The target is ribosomal RNA large subunit methyltransferase E, a bacterial enzyme that methylates ribosomal RNA.

Target sequence: MIYAAKDAFFKKAKKEGYVARSVYKLQEMDKRYHLFKKGNKVLDLGASPGSWLQYIAKVVEKKGLVLGIDINPLKWVTLPSHVRFWQRDVLKWEQEEARVLAPFFDVVVSDLAPLTTGNKDGDAYRSFKLAERALNIAHDLLKPGGHFVCKLFEGKETKGFLIECKKIFSFVKLFKPESSRPKSREVFLIGLKKK

Starting binder, a 90-residue minibinder: MKLQIRVIFKRKEDGIRALVYRVIVYPNGGIDPEKVDAFNLPPDLDEKDLEKIAKELAEKYNGGNPFISWELLRITKKVRMFIFTYPLPN

The predicted pose of the binder on its target:
Amino acid sequence: MIYAAKDAFFKKAKKEGYVARSVYKLQEMDKRYHLFKKGNKVLDLGASPGSWLQYIAKVVEKKGLVLGIDINPLKWVTLPSHVRFWQRDVLKWEQEEARVLAPFFDVVVSDLAPLTTGNKDGDAYRSFKLAERALNIAHDLLKPGGHFVCKLFEGKETKGFLIECKKIFSFVKLFKPESSRPKSREVFLIGLKKK
Amino acid sequence: MKLQIRVIFKRKEDGIRALVYRVIVYPNGGIDPEKVDAFNLPPDLDEKDLEKIAKELAEKYNGGNPFISWELLRITKKVRMFIFTYPLPN
């Protein structure tokens, strides 16, 4: 049962025209937490290869806006007019640049992860540093009432990160998507309604 | 289609970061920004000082041509954006 469902996500992504299966993690979170609405302006950190951009673009529709940021290029080649992609290193990016498109954003999502090395403690720490950067960007660019989602590899910094997020968001929870592999340490921090 | 110069100032502890963009705004709402300058300013400039600097940058980065209108967005306590709009050649 579990193996058949996990194996099927790659085939489902191809059938539905998504460039990667990771889209179903975002879809699960959106269905549960109602992250996106028509007309929303959304920032997607770690957007390559583009499956999250594809999904968000459909939900927010043409009156919305989606900006993707990644050091790597997209696999999604023909972008709708309300979707933008800027090739930038999120760690070095001057995030105030995004305000040229929108003074504030409704939702910030991050699928940023380090290249894994096999050293789980080191990978978890580097994942935490990326999550911390994403939180800084979200704190600057989100409207009051806006939402934040961020990938994190669980480690010793996770509790501290949750505490910091609770200072910024009215509701904070860790979420493990069903579409994640069972042995993966990835979780997603959900922060709803920026104070 | 509009041509704009947008100047963003962010106050930091040790100064003010300035970012300057030339922006094409299409009738369909699409935006095509190009960064044309970035630099740091001393921390003791007030909003009137920043307005003067933004106006000089706007003229500099559109070939000395005057803008037809401008606006200031006070985005946060530390972030200001000046937007200068120009006539488009037909």
């Amino acid at each position: 049962m579990i193996y058949a469902a996990k194996d099927a996500f790659f085939k489902k992504a191809k059938k539905e025209g998504y460039v990667a299966r990771s889209v179903y993690k975002l879809q699960e979170m959106d269905k549960r937490y109602h992250l996106f609405k028509k007309g929303n302006k959304v920032l997607d950190l770690g957007a390559s290869p583009g499956s999250w951009l594809q999904y968000i673009a459909k939900v927010v529709e043409k009156k919305g806006l989606v900006l993707g940021i990644d050091i790597n290029p997209l696999k999604w080649v023909t972008l709708p007019s309300h979707v933008r992609f800027w090739q930038r290193d999120v760690l070095k990016w001057e995030q105030e640049e995004a305000r040229v498109l929108a003074p504030f954003f409704d939702v910030v999502v991050s699928d940023l992860a380090p290249l894994t090395t096999g050293n789980k403690d080191g990978d978890a720490y580097r994942s935490f540093k990326l999550a911390e950067r994403a939180l800084n960007i979200a704190h600057d660019l989100l409207k009051p009432g806006g939402h934040f989602v961020c990938k994190l590899f669980e480690g010793k910094e996770t509790k501290g990160f949750l505490i910091e997020c609770k200072k910024i968001f009215s509701f904070v929870k860790l979420f493990k998507p069903e579409s994640s592999r069972p042995k993966s340490r990835e979780v997603f921090l959900i922060g709803l309604k920026k104070k | 289609m509009k041509l704009q110069i947008r100047v963003i100032f962010k106050r930091k502890e040790d100064g003010i970061r300035a970012l300057v963009y030339r922006v094409i705004v299409y009738p369909n709402g699409g935006i095509d920004p190009e960064k044309v300058d970035a630099f740091n300013l001393p921390p003791d400039l007030d909003e009137k000082d920043l307005e003067k600097i933004a106006k000089e940058l706007a003229e500099k980065y559109n070939g000395g041509n005057p803008f037809i209108s401008w606006e200031l967005l006070r985005i946060t306590k530390k972030v200001r954006m000046f937007i200068f709009t120009y006539p488009l050649p037909n």

The site on the target centers on a helical stretch carrying Glu96, Glu97, Arg99, Val100 and Leu101. Around it lie Arg84 and Trp86 on a strand, Glu94, Pro103 and Phe104 in loops, and helical Asp140.

Every structure and outcome here comes from computation, with nothing measured in an assay. Each candidate mutates the parent, meaning the best binder so far.

## Candidate 1: G30A

Problem: The binder's Gly30, on strand 3, makes no steady contact with the target. Is G30A likely to harm binding?

Solution: No, it is predicted to be neutral, and the parent stays. Ala30 makes no steady contact either, so a methyl group here seems to matter little.

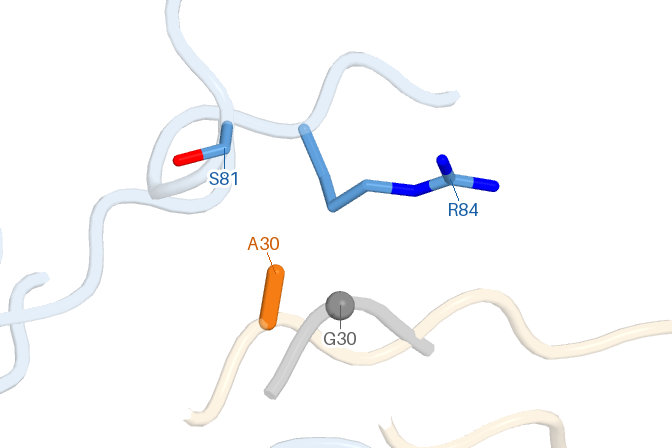
G30A near the target's Ser81 and Arg84, with the old side chain gray, the new one orange and target residues blue. In every panel, a dashed line is a polar contact in that particular model; some don't hold up in repeat predictions, and the text doesn't count them.

## Candidate 2: R6H+K10R

Problem: On binder strand 1, Arg6 hydrogen-bonds to the target's Val100 backbone, while Lys10 packs against Glu96 and forms salt bridges with Glu96 and Asp140. How does R6H+K10R stack up against the parent?

Solution: Roughly level in predicted binding, so neither mutation is kept. Arg10 preserves the positive charge and both salt bridges. His6 packs on the target's Val100, perhaps offsetting the lost hydrogen bond.

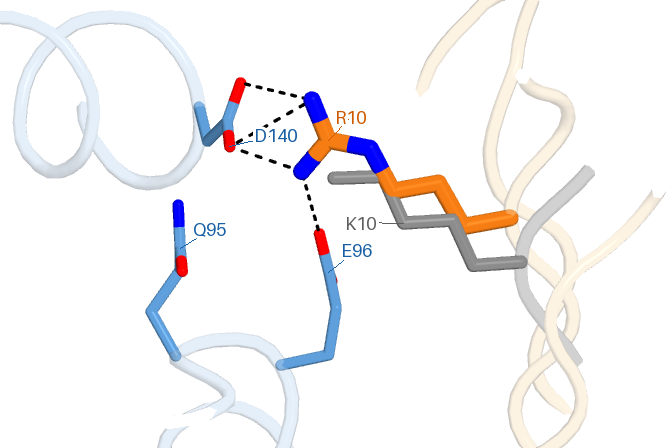
K10R with the target's Gln95, Glu96 and Asp140.

## Candidate 3: I8P+L73I

Problem: The binder's Ile8, on strand 1, packs against the target's Glu96, and Leu73, on strand 4, grazes Pro103. Where does I8P+L73I stand relative to the parent?

Solution: Far behind in predicted binding, and it is dropped. No reliable bound arrangement emerges. Proline lacks the backbone NH used in strand pairing and may disrupt the sheet, though the mutations are not separated.

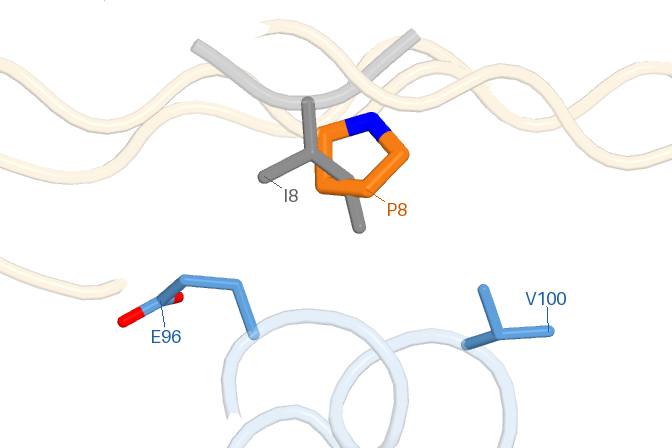
I8P with the target's Glu96 and Val100.

## Candidate 4: I8G+G30D

Problem: The binder's Ile8 rests on the target's Glu96, while Gly30 has no steady partner. Does I8G+G30D strengthen, weaken or preserve binding?

Solution: It greatly weakens predicted binding and is discarded. Asp30 packs and forms a salt bridge with the target's Arg84, but Gly8 loses contact. Lost packing and a floppier strand may outweigh the new charge pair.

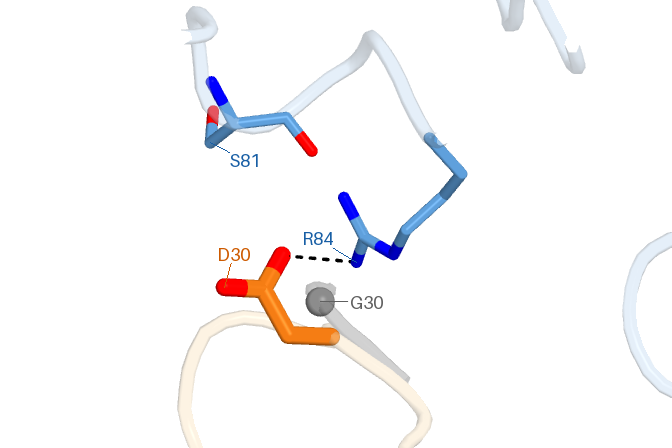
G30D with the target's Ser81 and Arg84.

## Candidate 5: R6N+V79P

Problem: The binder's Arg6 bonds to the target's Val100 backbone, and Val79, on strand 5, brushes Glu96 and Arg99. Is R6N+V79P likely to be harmful?

Solution: Yes, likely harmful, so the parent stands. Asn6 hardly reaches the target's Val100, and Pro79 has no steady contact. Either the shorter side chain or a proline-distorted strand could be responsible.

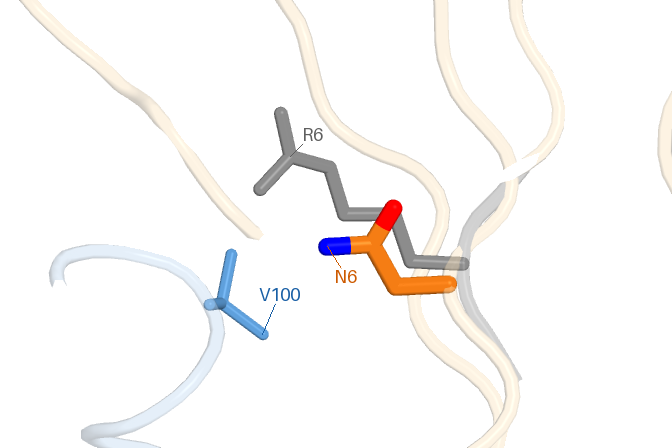
R6N beside the target's Val100.

## Candidate 6: I75V+T76Q

Problem: On binder strand 4, Ile75 packs against the target's Arg99, Pro103 and Phe104, and Thr76 against Phe104. How does I75V+T76Q compare with the parent?

Solution: It falls behind in predicted binding and is not kept. Val75 retains the same partners with less bulk, while Gln76 trades the target's Phe104 for a hydrogen bond to the Asp140 backbone. Thinner nonpolar packing may be the cost.

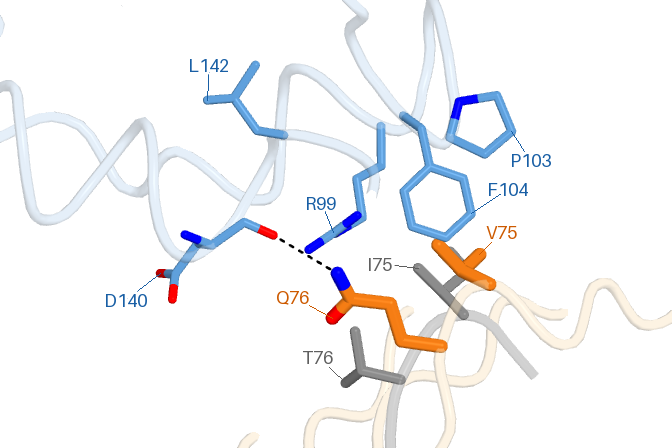
I75V+T76Q with the target's Arg99, Pro103, Phe104 and Asp140.

## Candidate 7: R6E+I31L

Problem: The binder's Arg6 bonds to the target's Val100 backbone. Ile31, on strand 3, packs on Leu101 and hydrogen-bonds through its backbone to Arg84. Where does R6E+I31L stand?

Solution: Far behind the parent in predicted binding, with no dependable placement on the target, and it is dropped. The acidic site may repel Glu6, or Leu31 may fit poorly; the pair leaves this open.

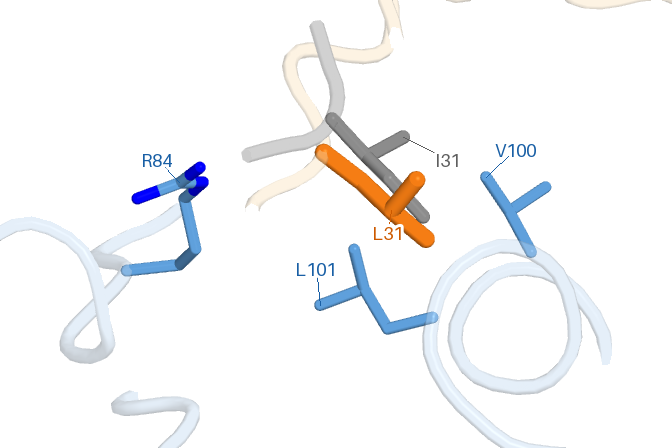
I31L with the target's Arg84, Val100 and Leu101.

## Candidate 8: K35N+T76W

Problem: The binder's Lys35, on strand 3, forms a salt bridge with the target's Glu94, and Thr76 touches Phe104. What is your estimate of the effect of K35N+T76W?

Solution: Binding is preserved, by this prediction, and the parent remains. Asn35 loses contact, while Trp76 spreads across the target's Phe104 and Pro144. The changes may cancel, or both positions may be tolerant.

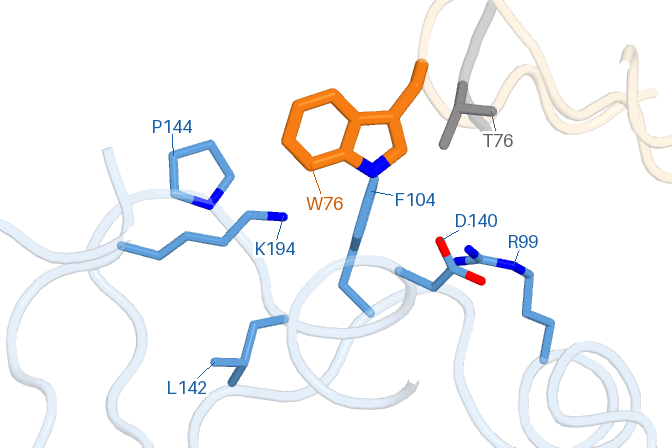
T76W with target residues including Phe104 and Pro144.

## Candidate 9: V23A+I75L

Problem: The binder's Val23, on strand 2, skims the target's Val100, and Ile75 packs on Arg99, Pro103 and Phe104. Is V23A+I75L likely to harm binding?

Solution: No, it is predicted to be beneficial and becomes the parent. Ala23 makes no steady contact, and Leu75 keeps the target's Arg99 and Phe104. Contacts are lost, including the binder's Lys35 salt bridge, so they do not explain the gain.

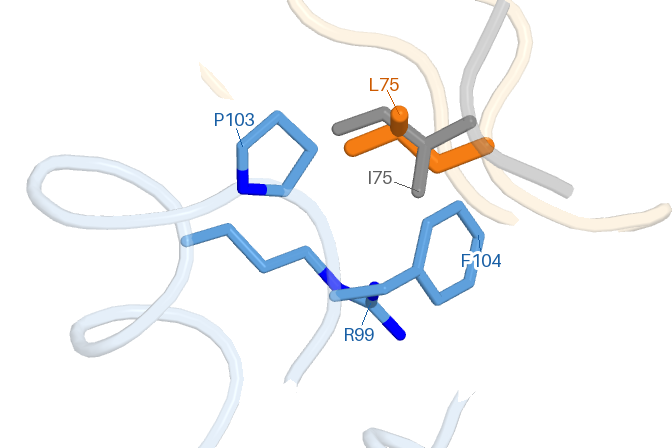
I75L with the target's Arg99, Pro103 and Phe104.

## Candidate 10: L73D

Problem: The binder's Leu73 only lightly touches the target's Pro103. How does L73D stack up against the parent?

Solution: Far behind in predicted binding, and it is discarded. Asp73 finds no steady partner, and the binder shifts on the target. Aspartate is charged and poorly suited to strands, so it may unsettle the structure that positions neighboring contacts.

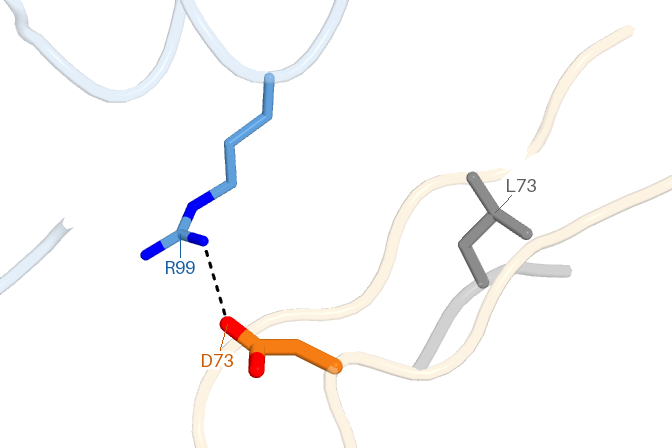
L73D and the target's Arg99, with the parent superimposed on the candidate.

## Candidate 11: K10N+V79L

Problem: The binder's Lys10 forms salt bridges with the target's Glu96 and Asp140, while Val79 brushes Glu96 and Arg99. Where does K10N+V79L stand relative to the parent?

Solution: Far behind in predicted binding, so it is not kept. Leu79 packs on the target's Glu96 and Arg99, but Asn10 offers only a hydrogen bond to Glu96. The missing positive charge is a plausible cause, although Leu79 may contribute.

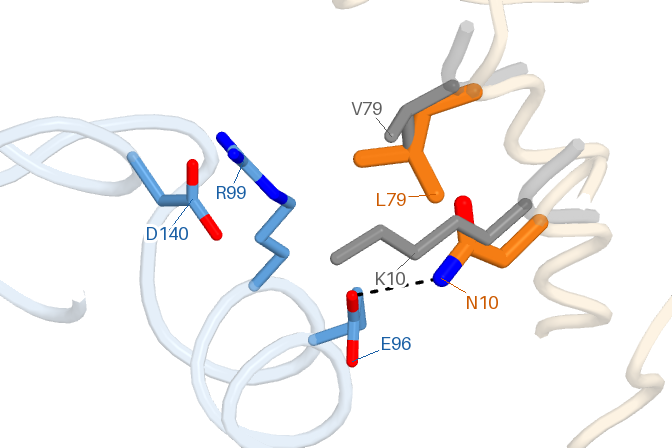
K10N+V79L with the target's Glu96, Arg99 and Asp140.

## Candidate 12: L19Y

Problem: In the current parent, Leu19 on strand 2 packs against the target's Glu97. Does L19Y strengthen, weaken or preserve binding?

Solution: It sharply weakens predicted binding and is dropped. Tyr19 lies against the target's Glu94 and Glu96, while the binder's Ile8 loses Glu96 and Tyr21 loses its hydrogen bond to Glu97. The large ring probably displaces its neighbors.

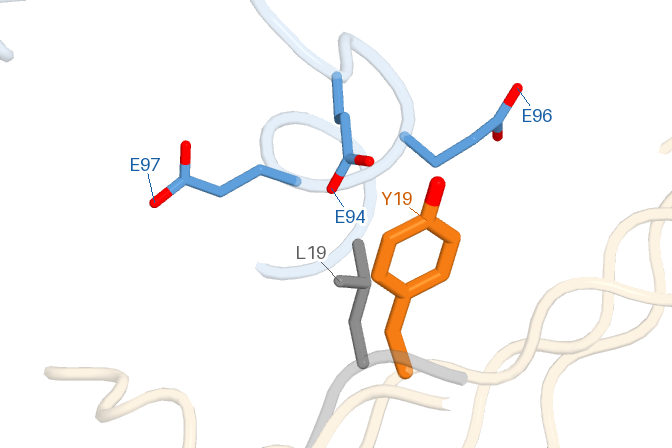
L19Y with the target's Glu94, Glu96 and Glu97.

## Candidate 13: Y21F

Problem: The binder's Tyr21, on strand 2, packs on the target's Glu97 and Val100 and hydrogen-bonds to Glu97. Is Y21F likely to be harmful?

Solution: No, likely beneficial, and it becomes the parent. Phe21 keeps both packing partners without the hydrogen bond. Burying a hydroxyl means stripping away its water, a cost this bond may not repay.

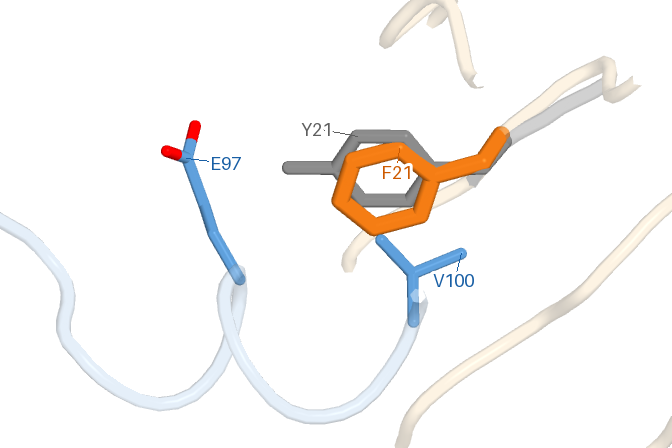
Y21F with the target's Glu97 and Val100.

## Candidate 14: R6F+P33H

Problem: The binder's Arg6 now packs on the target's Val100 as well as bonding to its backbone. Pro33, on strand 3, packs on Val100 and Leu101. How does R6F+P33H compare with the parent?

Solution: It comes out ahead in predicted binding, and both mutations carry forward. Phe6 packs on the target's Val100, while His33 touches Trp86, Glu97 and Val100 and hydrogen-bonds to Glu97. The binder's Ile31 also reaches Val100, and Lys35 regains its salt bridge. Fuller enclosure of that valine may help, but neither mutation can be credited alone.

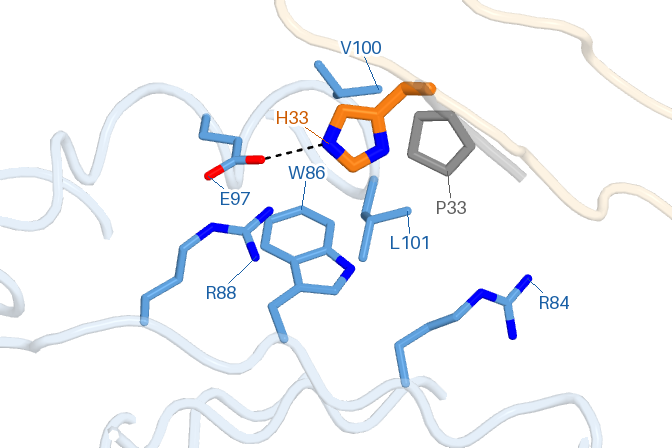
P33H with target residues including Trp86, Glu97 and Val100.

## Candidate 15: F21I+L75Y

Problem: The binder's Phe21 packs on the target's Glu97 and Val100, and Leu75 on Arg99 and Phe104. Where does F21I+L75Y stand?

Solution: Far behind the parent in predicted binding, and it is discarded. Both keep their partners, and Tyr75 adds the target's Pro103. However, the binder's His33 loses Val100, Met81 loses Arg99 and Lys35 loses Glu94, suggesting that the new shapes disturb the wider fit.

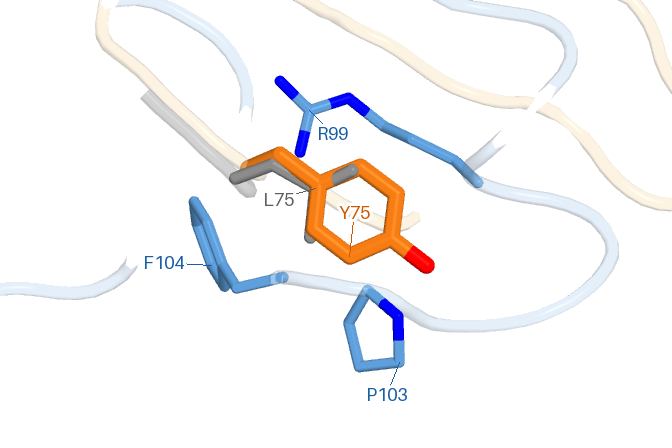
L75Y with the target's Arg99, Pro103 and Phe104.

## Candidate 16: V79Y

Problem: In this parent, Val79 packs against the target's Glu96 and Arg99. What is your best estimate of how V79Y affects binding?

Solution: It greatly weakens it, by this prediction, and the parent stays. Tyr79 packs and hydrogen-bonds with the target's Glu96 and Asp140, while the binder's Lys10 stops packing on Glu96. The ring may crowd the lysine's acidic partners.

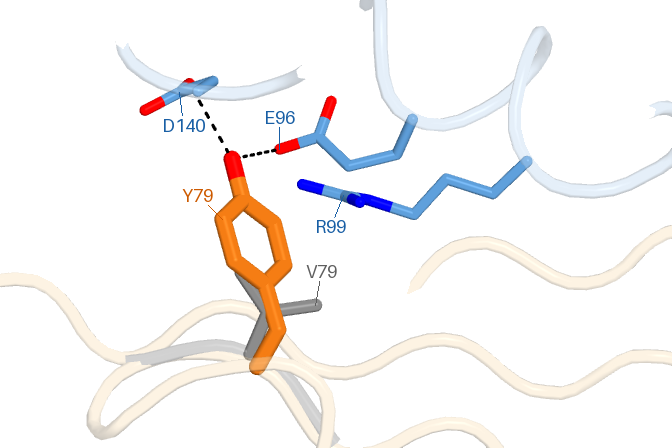
V79Y with the target's Glu96, Arg99 and Asp140.

## Candidate 17: F21M+K35D

Problem: The binder's Phe21 covers the target's Glu97 and Val100, and Lys35 forms a salt bridge with Glu94. Is F21M+K35D likely to harm binding?

Solution: Yes, it is predicted to be harmful and is not kept. Met21 retains both partners, while Asp35 loses the bridge and sits against the target's like-charged Glu97. Repulsion, loss of the rigid ring, or both may be responsible.

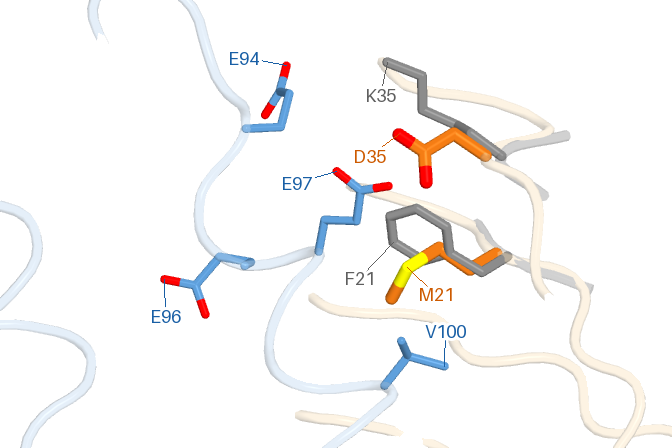
F21M+K35D with the target's Glu94, Glu96, Glu97 and Val100.

## Candidate 18: F21I

Problem: The binder's Phe21 rests on the target's Glu97 and Val100. How does F21I alone stack up against the parent?

Solution: Behind it in predicted binding, so Phe21 stays. Ile21 touches the same residues, but the binder's Lys35 loses its salt bridge. A flat ring seems to fit better than a branched chain. The drop is smaller than with F21I+L75Y, suggesting that Tyr75 adds its own penalty there.

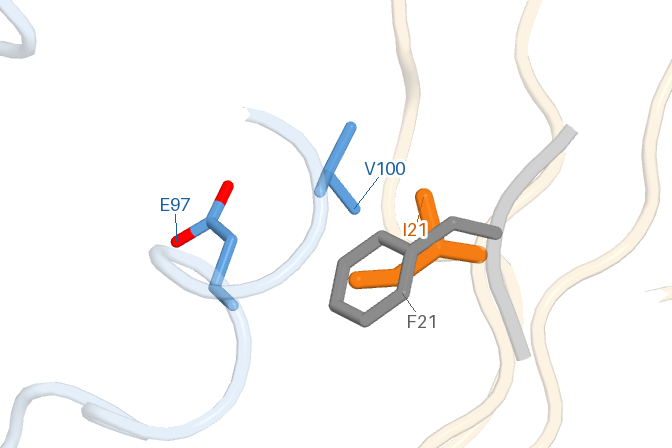
F21I with the target's Glu97 and Val100.

## What the target wants from a binder

The best design is candidate 14, carrying R6F+Y21F+V23A+P33H+I75L. Its modelled interface is confident, and its predicted binding is far better than the starting binder's.

Final sequence: MKLQIFVIFKRKEDGIRALVFRAIVYPNGGIDHEKVDAFNLPPDLDEKDLEKIAKELAEKYNGGNPFISWELLRLTKKVRMFIFTYPLPN

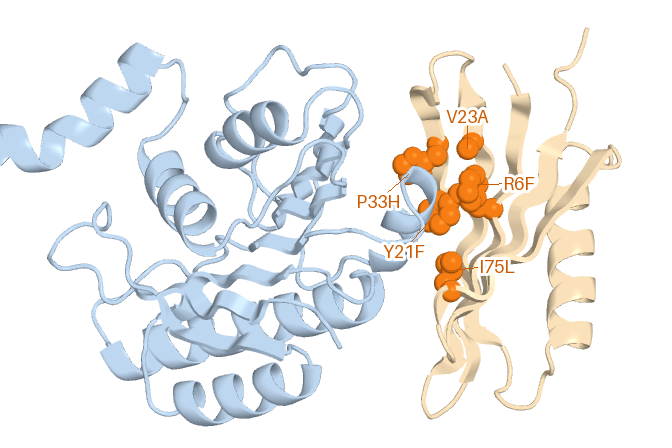
The whole final complex, with the target pale blue, the binder pale orange and side chains that differ from the start as orange spheres.

The predictions favor surrounding the target's Val100 with rings and nonpolar side chains, here the binder's Phe6, Phe21, Ile31 and His33. Phenylalanine outperforms both tyrosine and isoleucine at position 21. His33 also supplies a hydrogen bond to the target's Glu97, though its benefit is seen only together with Phe6.

The target's acidic residues appear to suit positive partners: lysine or arginine at binder position 10 for Glu96 and Asp140, and Arg17 and Lys35 for Glu94, although the Lys35 bridge seems dispensable. Moderately sized nonpolar residues complete the binder's face: Ile8 and Leu19 against the glutamates, Leu75 against Arg99 and Phe104, and Val79 and Met81 against Arg99.

The predictions disfavor tyrosine at binder positions 19 and 79, and probably 75, as well as aspartate at 73. Paired mutations also argue, less firmly, against introducing proline or glycine into the contacting strands, removing the charge at position 10, or placing acids at 6 and 35. An added hydrogen bond or salt bridge is no guarantee of better predicted binding when the surrounding packing suffers.